User: A glutamate on one strand of my target sits in a cluster of hydrogen bond donors from an antibody Fv. The target is a bacterial HPr domain-containing protein, possibly just one domain of it.

Target: MVIIRSFEITNRLGIHARVAAKLVETANRFKAEVSLEKDGVEVNGRSILSILALYCPQGSRLTICTEGVDAQEAMAALASLIAEKFGET

Starting Fv: VH: QVQLVQSGAEVKKPGASVKVSCKASGYTFTKFNIHWVRQAPGQGLEWIGYINPKRDKTYYNQKFKNRVTMTRDTSTSTAYMELSRLRSEDTAVYYCAREYYKKDRFVNALDIWGQGTTLTVSS VL: DIQMTQSPSSLSASVGDRVTITCKASQSIIFDDTNILNWYQQKPGKAPKLLIYAADTLQSGVPSRFSGSGSGTDFTLTISPVQAEDFATYYCQQYLGEPLTFGAGTKLELK

Backbone model:
């Protein structure tokens, strides 16, 4: 099963090291494949360095793809994390 | 033009294997999953499984997982389904279909289908 | 497994009629406020063709005489007015969970 969703990054600092770590920690709770994409560049959603390499300041459009038996649960968790602005302003 | 073209009809005896091909054209083969669905004579549609051609990952209906193998060749944009230990109840038309993710509604749909491959299993 | 029950199994209609086909899921097939339900048309000797996705959204190139409705477990495909090319078998399909499952089909025949 494949779920694909796009999000605007709305926290002031965007995706910096702490946010990337939260994304990886969340992804690691699930069996599904997790990938992130921006501007045609796709990276492993379980690699902090790869996520940072996307460069996602406030206002960026990030696409997340989850695939597997728990793809829906994985997407819901990642979407919630983004909706909460990673616990930041 | 986006299309899936399948290999021709097959006649097999019980206990044999069959390998059906599905050649994609008109789109980037590795961007979309390929599903396999069968239809026995006078019956409905039954899902067999799918392959992610980019990652070479397969997801099978548990009913078939001991007898089915799905593969792909990205250099020829072709997906394959092999069904082993054939029985008369495997007589059906076998379809490949492309999974397209409808972003406006967040759903998967099988938007393009191959023409079907008729398999007859008889002793 | 999520079972899809279609009714009726067949029906007869004339050109110009309004027909309704129903599909019931054994459990709710909503994810994030969207019904994960598709409708397909199949003519004899042909592959299925996608008509409707997400219960109510027409696939590109599908005539507006086709419409879908419903939510949760109960879904309806409506054809109004029926045209000569609409005599076919119709399948609902869910993909909220694996295995992907289809209804048994509803055959629409010329009266």
């Amino acid at each position: 099963m494949v779920i694909i969703r796009s999000f605007e990054i709305t926290n002031r600092l965007g995706i910096h090291a702490r946010v990337a770590a939260k994304l990886v920690e969340t992804a690691n709770r699930f069996k599904a494949e997790v990938s992130l994409e921006k501007d045609g560049v796709e990276v492993n959603g379980r690699s902090i360095l790869s996520i940072l390499a996307l460069y996602c300041p406030q206002g960026s459009r990030l696409t997340i793809c989850t695939e597997g038996v728990d793809a829906q649960e994985a997407m819901a968790a990642l979407a919630s994390l983004i909706a909460e602005k990673f616990g930041e302003t | 033009q986006v299309q899936l073209v399948q290999s021709g009809a097959e006649v097999k005896k019980p206990g044999a294997s069959v390998k059906v091909s599905c050649k994609a054209s008109g789109y980037t083969f590795t961007k979309f999953n390929i599903h396999w669905v069968r239809q026995a004579p006078g019956q409905g549609l039954e899902w067999i499984g799918y392959i992610n051609p980019k990652r070479d990952k397969t997801y099978y209906n548990q009913k078939f997982k001991n007898r089915v193998t799905m593969t792909r060749d990205t250099s020829t944009s072709t997906a394959y389904m092999e069904l082993s230990r054939l029985r008369s109840e495997d007589t059906a038309v076998y379809y490949c279909a492309r999974e397209y993710y409808k972003k406006d509604r967040f759903v998967n749909a099988l938007d393009i289908w191959g023409q079907g491959t008729t398999l007859t299993v008889s002793s | 497994d999520i079972q899809m029950t279609q009714s009726p199994s067949s029906l007869s209609a004339s050109v110009g009629d309004r027909v309704t086909i129903t599909c019931k899921a054994s459990q709710s097939i909503i994810f994030d406020d969207t019904n994960i339900l598709n409708w397909y048309q199949q003519k004899p000797g042909k592959a299925p063709k996608l008509l409707i996705y997400a219960a109510d959204t027409l696939q590109s190139g599908v005539p507006s005489r086709f419409s879908g409705s419903g939510s949760g477990t109960d879904f309806t495909l409506t054809i109004s007015p029926v045209q000569a090319e609409d005599f076919a078998t119709y399948y609902c399909q869910q993909y909220l969970g694996e295995p992907l499952t289809f209804g048994a089909g509803t055959k629409l025949e010329l009266k």

How do they meet?

Reply: All structures and binding changes here are computed rather than measured, with outcomes reflecting how a structure prediction model scores each interface. Numbering is sequential along each chain. Binder residues carry HC or LC, for heavy or light chain, and unprefixed residues are the target's.

That glutamate is Glu67. It accepts hydrogen bonds from HC Asn33, HC Tyr50 and HC Asn52, while basic residues in CDR-H2 pair with it, Glu33 and Glu42. CDR-H3 and the light chain cover the target's first strand, from Met1 to Arg5, and the light chain also reaches Gln72 on a helix. Each step is compared with the parent sequence, meaning the best design so far.

User: What happens with HC N33G, Y50F and R55K?

Reply: The variant ranks far lower. Glycine in CDR-H1 and phenylalanine in CDR-H2 remove donors to Glu67, and the missing tyrosine hydroxyl also serves the Met1 backbone. Lysine keeps the charge of HC Arg55 but lacks the guanidinium that bridges Glu33 and Glu67. No reliable pose emerges, so damage to this network is an inference.

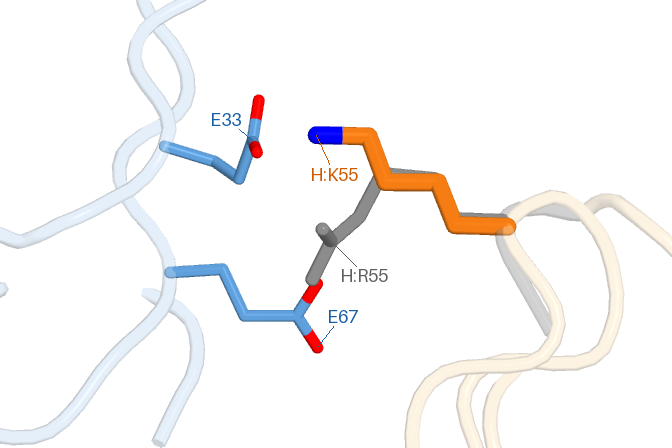
HC R55K is overlaid on the parent pose near Glu33 and Glu67, with the old side chain gray, the new one orange and target residues blue. These views use one predicted model apiece and draw its polar contacts as dashes; only those that persist from model to model count as bonds in the text.

User: And HC Y50D with LC F31L?

Reply: This pair is predicted to be very damaging. Aspartate puts a negative charge where HC Tyr50 donates to Glu67, probably repelling it. In CDR-L1, leucine offers less surface than LC Phe31, which lies against Ile3 and Gln72. The new contacts are too uncertain to describe.

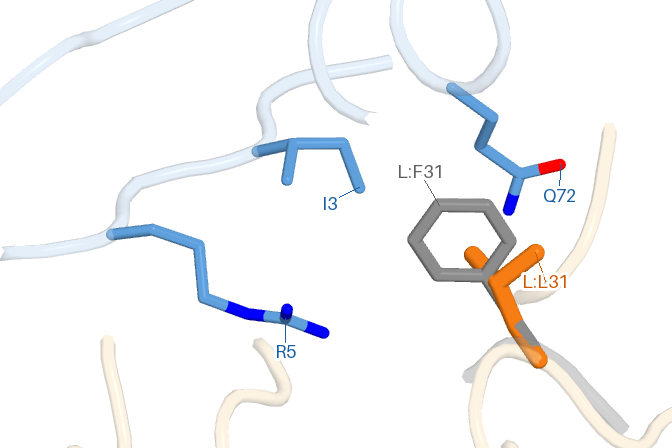
LC F31L is placed on the parent pose beside Ile3, Arg5 and Gln72.

User: What about HC Y50V with LC F31D?

Reply: It is far inferior by the score, and the model cannot place it with confidence. Valine cannot supply the tyrosine's hydrogen bonds, and aspartate would bring a charge against hydrophobic Ile3. Either could be responsible.

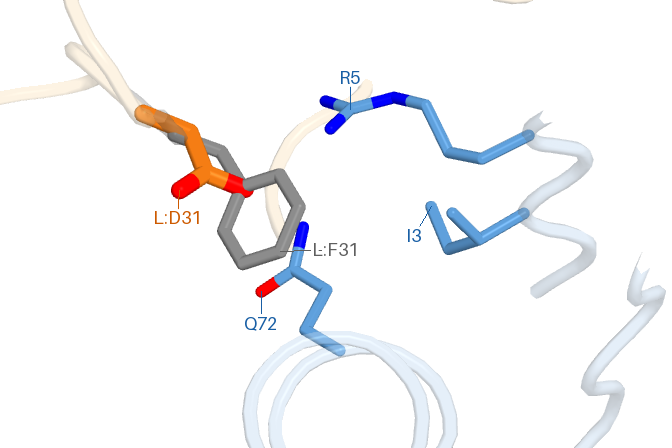
LC F31D appears on the parent pose with Ile3, Arg5 and Gln72.

User: How do HC D104Y and LC L100F fare?

Reply: They are expected to hurt badly. Neither HC Asp104 in CDR-H3 nor LC Leu100 in CDR-L3 touches the target consistently in the parent sequence, and the variant has no dependable pose, so contacts do not explain this. The larger rings might disturb the loops.

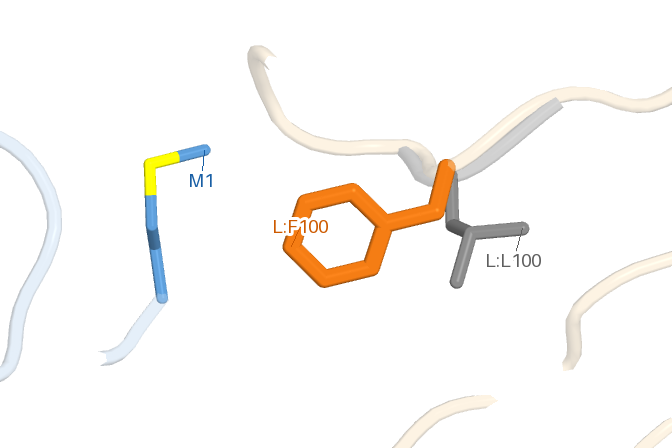
LC L100F is superimposed on the parent pose near Met1.

User: What does the step with HC Y101F and LC L96Y do?

Reply: It ranks higher and becomes the parent sequence. In CDR-H3, HC Phe101 still rests on Ile4, although it gives up the tyrosine's hydrogen bond to that residue's backbone. In CDR-L3, LC Tyr96 bonds to Gln72 through its own backbone, just as leucine does. These contacts offer no clear reason for the gain, and neither mutation is isolated.

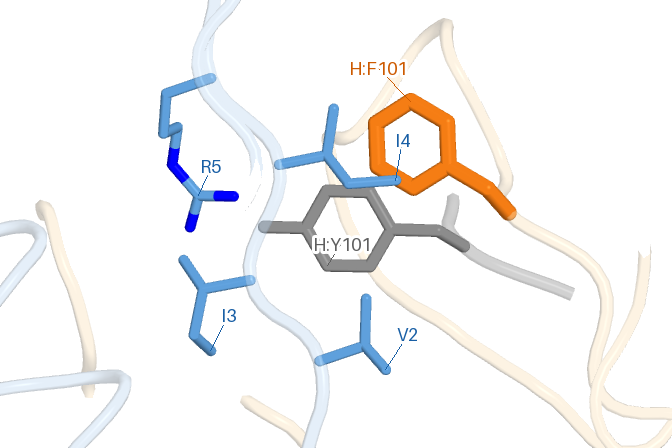
HC Y101F is shown with Val2, Ile3, Ile4 and Arg5.

User: And HC E99H with LC F31Y and Y95M?

Reply: This set is predicted to be advantageous, and all three mutations carry forward. HC His99 in CDR-H3 settles against Val2, which the glutamate only grazes. LC Tyr31 keeps Ile3 and Gln72 but trades the current parent's contacts with Arg5 and Met75 for Met1, while LC Met95 largely gives up the tyrosine's packing on Met1.

Elsewhere, HC Lys57 meets Glu33, HC Phe101 reaches Val2 and HC Lys103 reaches Ile4. HC Tyr50 loses its bond to Met1, HC Tyr59 its contact with Gly68, and HC Phe106 its backbone bond to Arg5. Fuller coverage of hydrophobic Val2 and Ile4 may outweigh those losses.

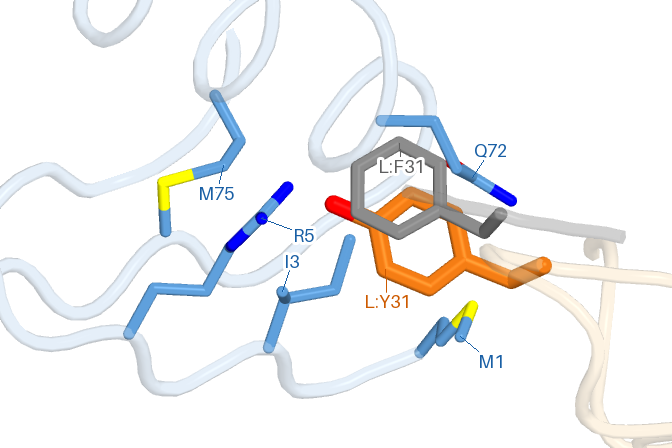
LC F31Y is shown among Met1, Ile3, Arg5, Gln72 and Met75.

User: What comes of HC R55Y and N108I with LC Y96T?

Reply: The result is much inferior by the score, with no trustworthy pose. Tyrosine cannot keep the salt bridge from HC Arg55 to Glu33. HC Asn108 in CDR-H3 touches Met1 and bonds to the Val2 backbone, and isoleucine has no amide for that job. Threonine could in principle retain the backbone bond from LC Tyr96 to Gln72.

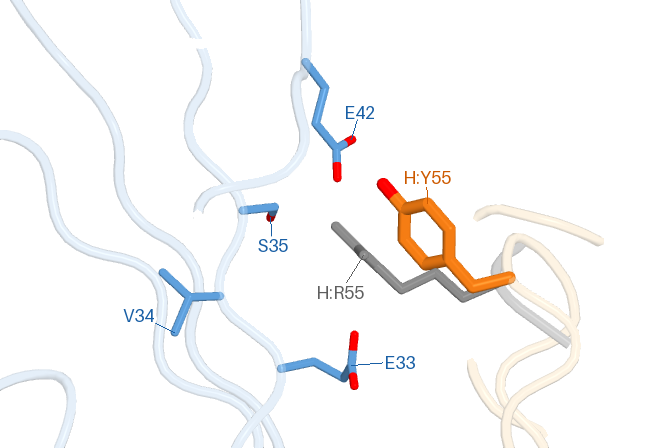
HC R55Y is drawn on the parent pose near Glu33, Val34, Ser35 and Glu42.

User: How about HC N108S with LC Y31H?

Reply: That variant ranks far lower. Serine is polar but may be too short to reach the Val2 backbone, and histidine offers a smaller, more polar ring to Met1, Ile3 and Gln72. Its placement is unresolved, so both explanations are tentative.

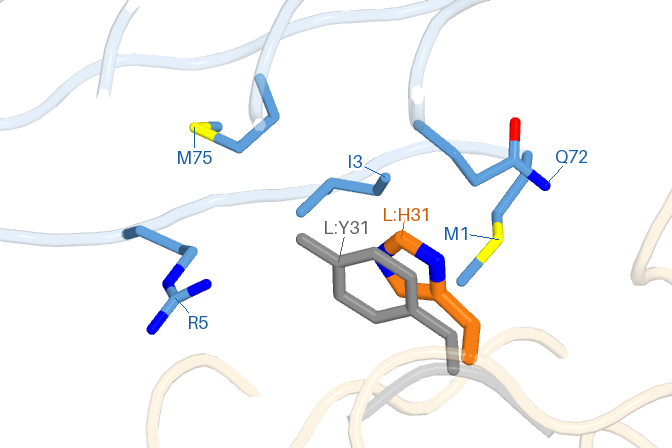
LC Y31H sits on the parent pose among Met1, Ile3, Arg5, Gln72 and Met75.

User: What is the effect of HC N33D and Y59D with LC Y96F?

Reply: They are predicted to be severely damaging. HC Asn33 bonds to Glu67 and HC Tyr59 in CDR-H2 leans on it, so the aspartates would crowd negative charge around a carboxylate. Repulsion seems a likelier cause than losing the hydroxyl of LC Tyr96, which holds Gln72 through its backbone, though no firm pose supports this.

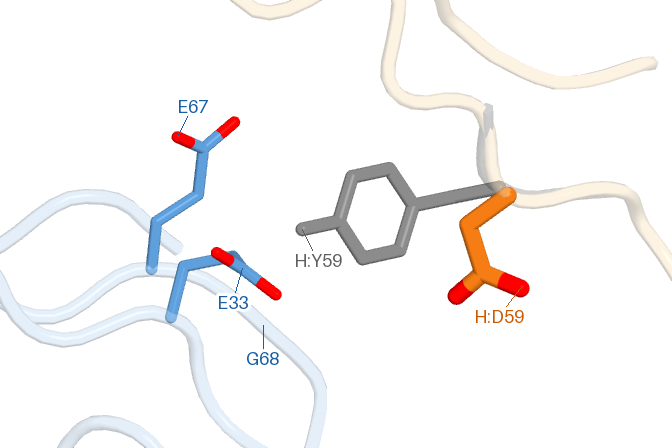
HC Y59D is overlaid on the parent pose by Glu33, Glu67 and Gly68.

User: And HC K57R with H99V?

Reply: This step is expected to hurt greatly and leaves the binding geometry uncertain. Arginine preserves the charge with which HC Lys57 in CDR-H2 pairs with Glu33, but changes its shape. Valine may fall short of Val2, where HC His99 rests. Their effects cannot be separated.

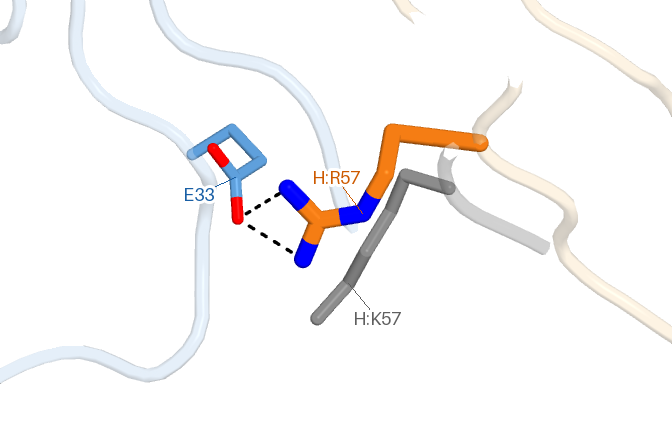
HC K57R is shown beside Glu33.

User: What do HC Y50R and N52I give?

Reply: They rank much lower, without a convincing pose. Both original CDR-H2 residues touch Glu67 and hydrogen bond to it. Isoleucine's side chain cannot donate, and arginine, despite its complementary charge, may not fit the tyrosine's space.

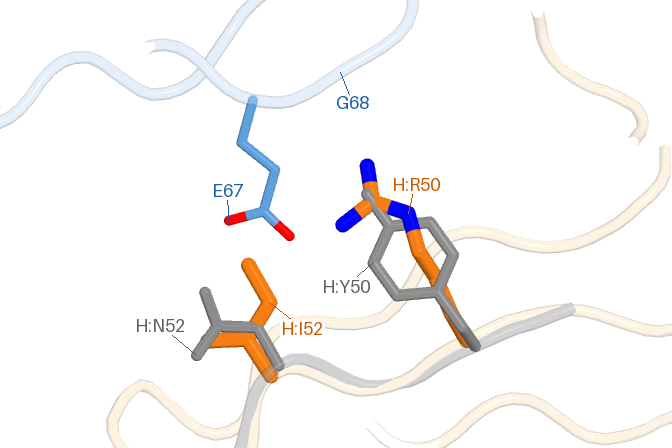
HC Y50R and N52I are placed on the parent pose near Glu67 and Gly68.

User: How does HC K57R do alongside LC Y31W?

Reply: It is inferior by the score. HC Arg57 keeps the packing and salt bridge with Glu33, but HC Arg55 loses its own bridge there. LC Trp31 retains Met1, Ile3 and Gln72 and adds Met75. The arginines may compete for Glu33, or the larger ring may fit less comfortably despite its reach.

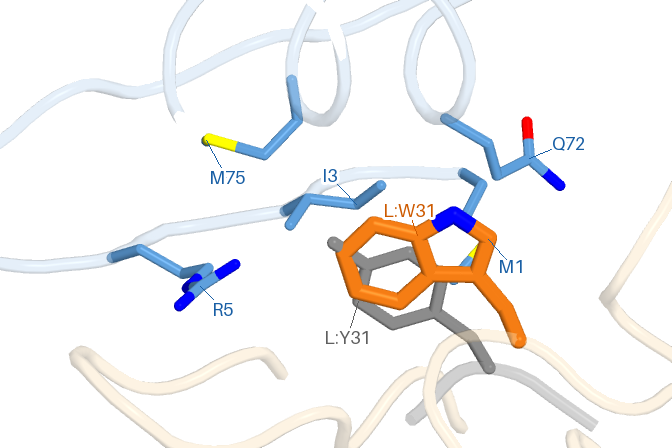
LC Y31W is shown with Met1, Ile3, Arg5, Gln72 and Met75.

User: What about HC F101R and K103R?

Reply: These CDR-H3 mutations are predicted to be highly damaging. HC Arg101 stays on Ile4 but leaves Val2. HC Arg103 exchanges packing against Ile4 and Thr63 for a salt bridge to Glu37 and a hydrogen bond to Thr63. LC Tyr96 gains packing and a hydrogen bond with Gln72, while HC Tyr50 loses its bond to Glu67. The new polar contacts apparently cannot make up for that loss and the thinner hydrophobic cover.

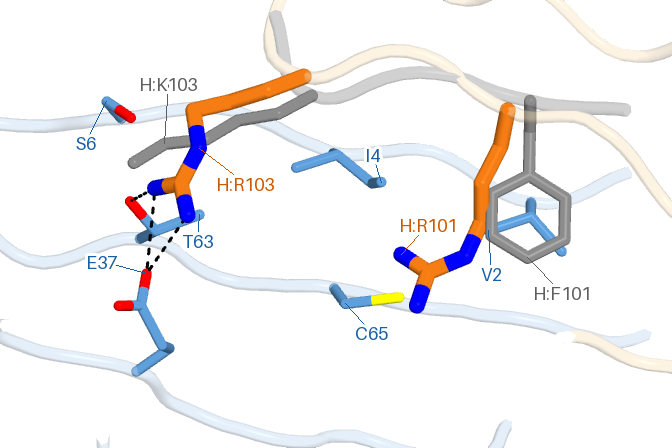
HC F101R and K103R are shown near Val2, Ile4, Glu37 and Thr63.

User: And HC Y59H with F101Y?

Reply: This variant is far superior by the score and becomes the parent sequence. HC His59 hydrogen bonds to Glu33, replacing the tyrosine's packing against Glu67. HC Tyr101 restores the starting residue and keeps Val2 and Ile4 covered. LC Tyr96 now lies against Gln72, while HC Arg55 and HC Lys57 lose their salt bridges to Glu33. Histidine may be a better placed partner for that glutamate, but the gain belongs to the pair.

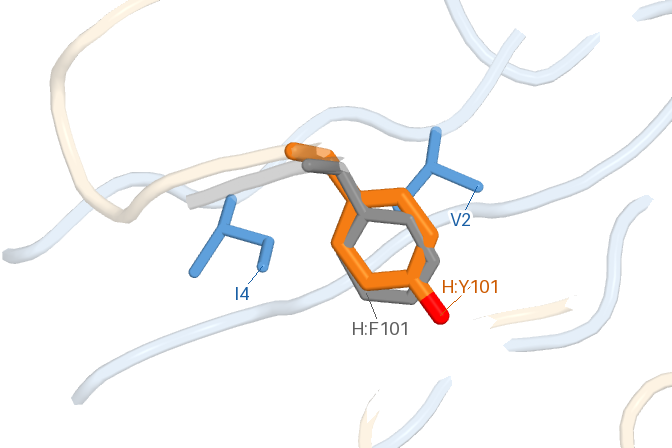
HC F101Y is shown against Val2 and Ile4.

User: What follows from HC Y50L with LC Y31A?

Reply: They are expected to hurt substantially, and no clear pose results. Leucine cannot hydrogen bond to Glu67 as tyrosine does. Alanine removes the ring that covers Met1, Ile3 and Gln72, along with the hydroxyl of a residue that now bonds to Arg5.

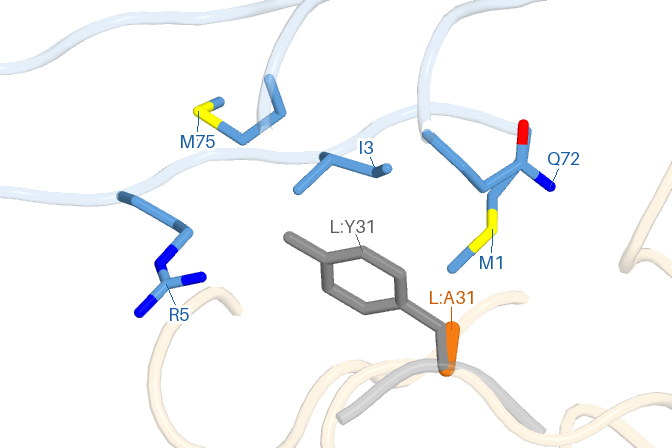
LC Y31A is drawn on the parent pose with Met1, Ile3, Arg5, Gln72 and Met75.

User: How do HC N108L and LC E98L compare?

Reply: They rank far below the parent sequence. Leucine resembles HC Asn108 in size but lacks its amide, probably leaving the Val2 backbone without a partner. LC Glu98 in CDR-L3 touches Val69, which leucine might suit, but the pose is too uncertain to tell.

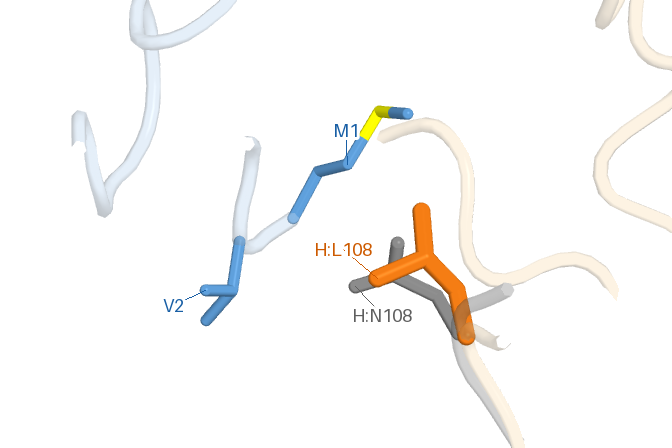
HC N108L is superimposed on the parent pose beside Met1 and Val2.

User: Which design is best overall?

Reply: It is the one carrying HC Y59H and E99H with LC F31Y, Y95M and L96Y. It ranks far higher than the start, and its interface is predicted with confidence.

Sequence: VH: QVQLVQSGAEVKKPGASVKVSCKASGYTFTKFNIHWVRQAPGQGLEWIGYINPKRDKTHYNQKFKNRVTMTRDTSTSTAYMELSRLRSEDTAVYYCARHYYKKDRFVNALDIWGQGTTLTVSS VL: DIQMTQSPSSLSASVGDRVTITCKASQSIIYDDTNILNWYQQKPGKAPKLLIYAADTLQSGVPSRFSGSGSGTDFTLTISPVQAEDFATYYCQQMYGEPLTFGAGTKLELK

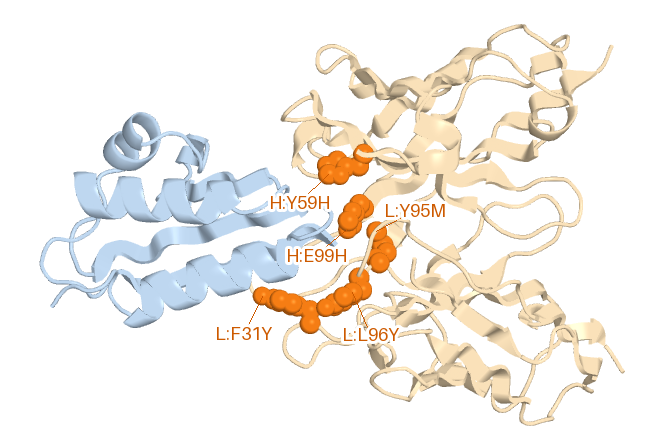
The whole complex shows the target in pale blue and the binder in pale orange, with side chains that differ from the start as orange spheres.

User: What does this target want from a binder?

Reply: The predictions favor neutral hydrogen bond donors around Glu67, supplied by HC Asn33, HC Tyr50 and HC Asn52. Nearby, HC His59 bonds to Glu33, and the positive charges of HC Lys54 and HC Arg55 pair with Glu42.

Along the first strand, they favor rings over the hydrophobic side chains: HC His99 and HC Tyr101 on the Val2 and Ile4 side, and HC Phe106 and LC Tyr31 on the Ile3 side. HC Lys103 adds packing on Ile4 and Thr63, and LC Ile36 on Met1. The strand's backbone finds polar partners in HC Asn108 at Val2 and HC Asp104 at Ile4 and Ser6. LC Tyr96 on Gln72 and LC Glu98 on Val69 complete the edge.

The predictions disfavor variants that put acids or non-donors around Glu67, shrink the ring of LC Tyr31, replace HC Asn108, or trade hydrophobic cover for charge. Because the mutations come in groups, these preferences are inferred from combinations.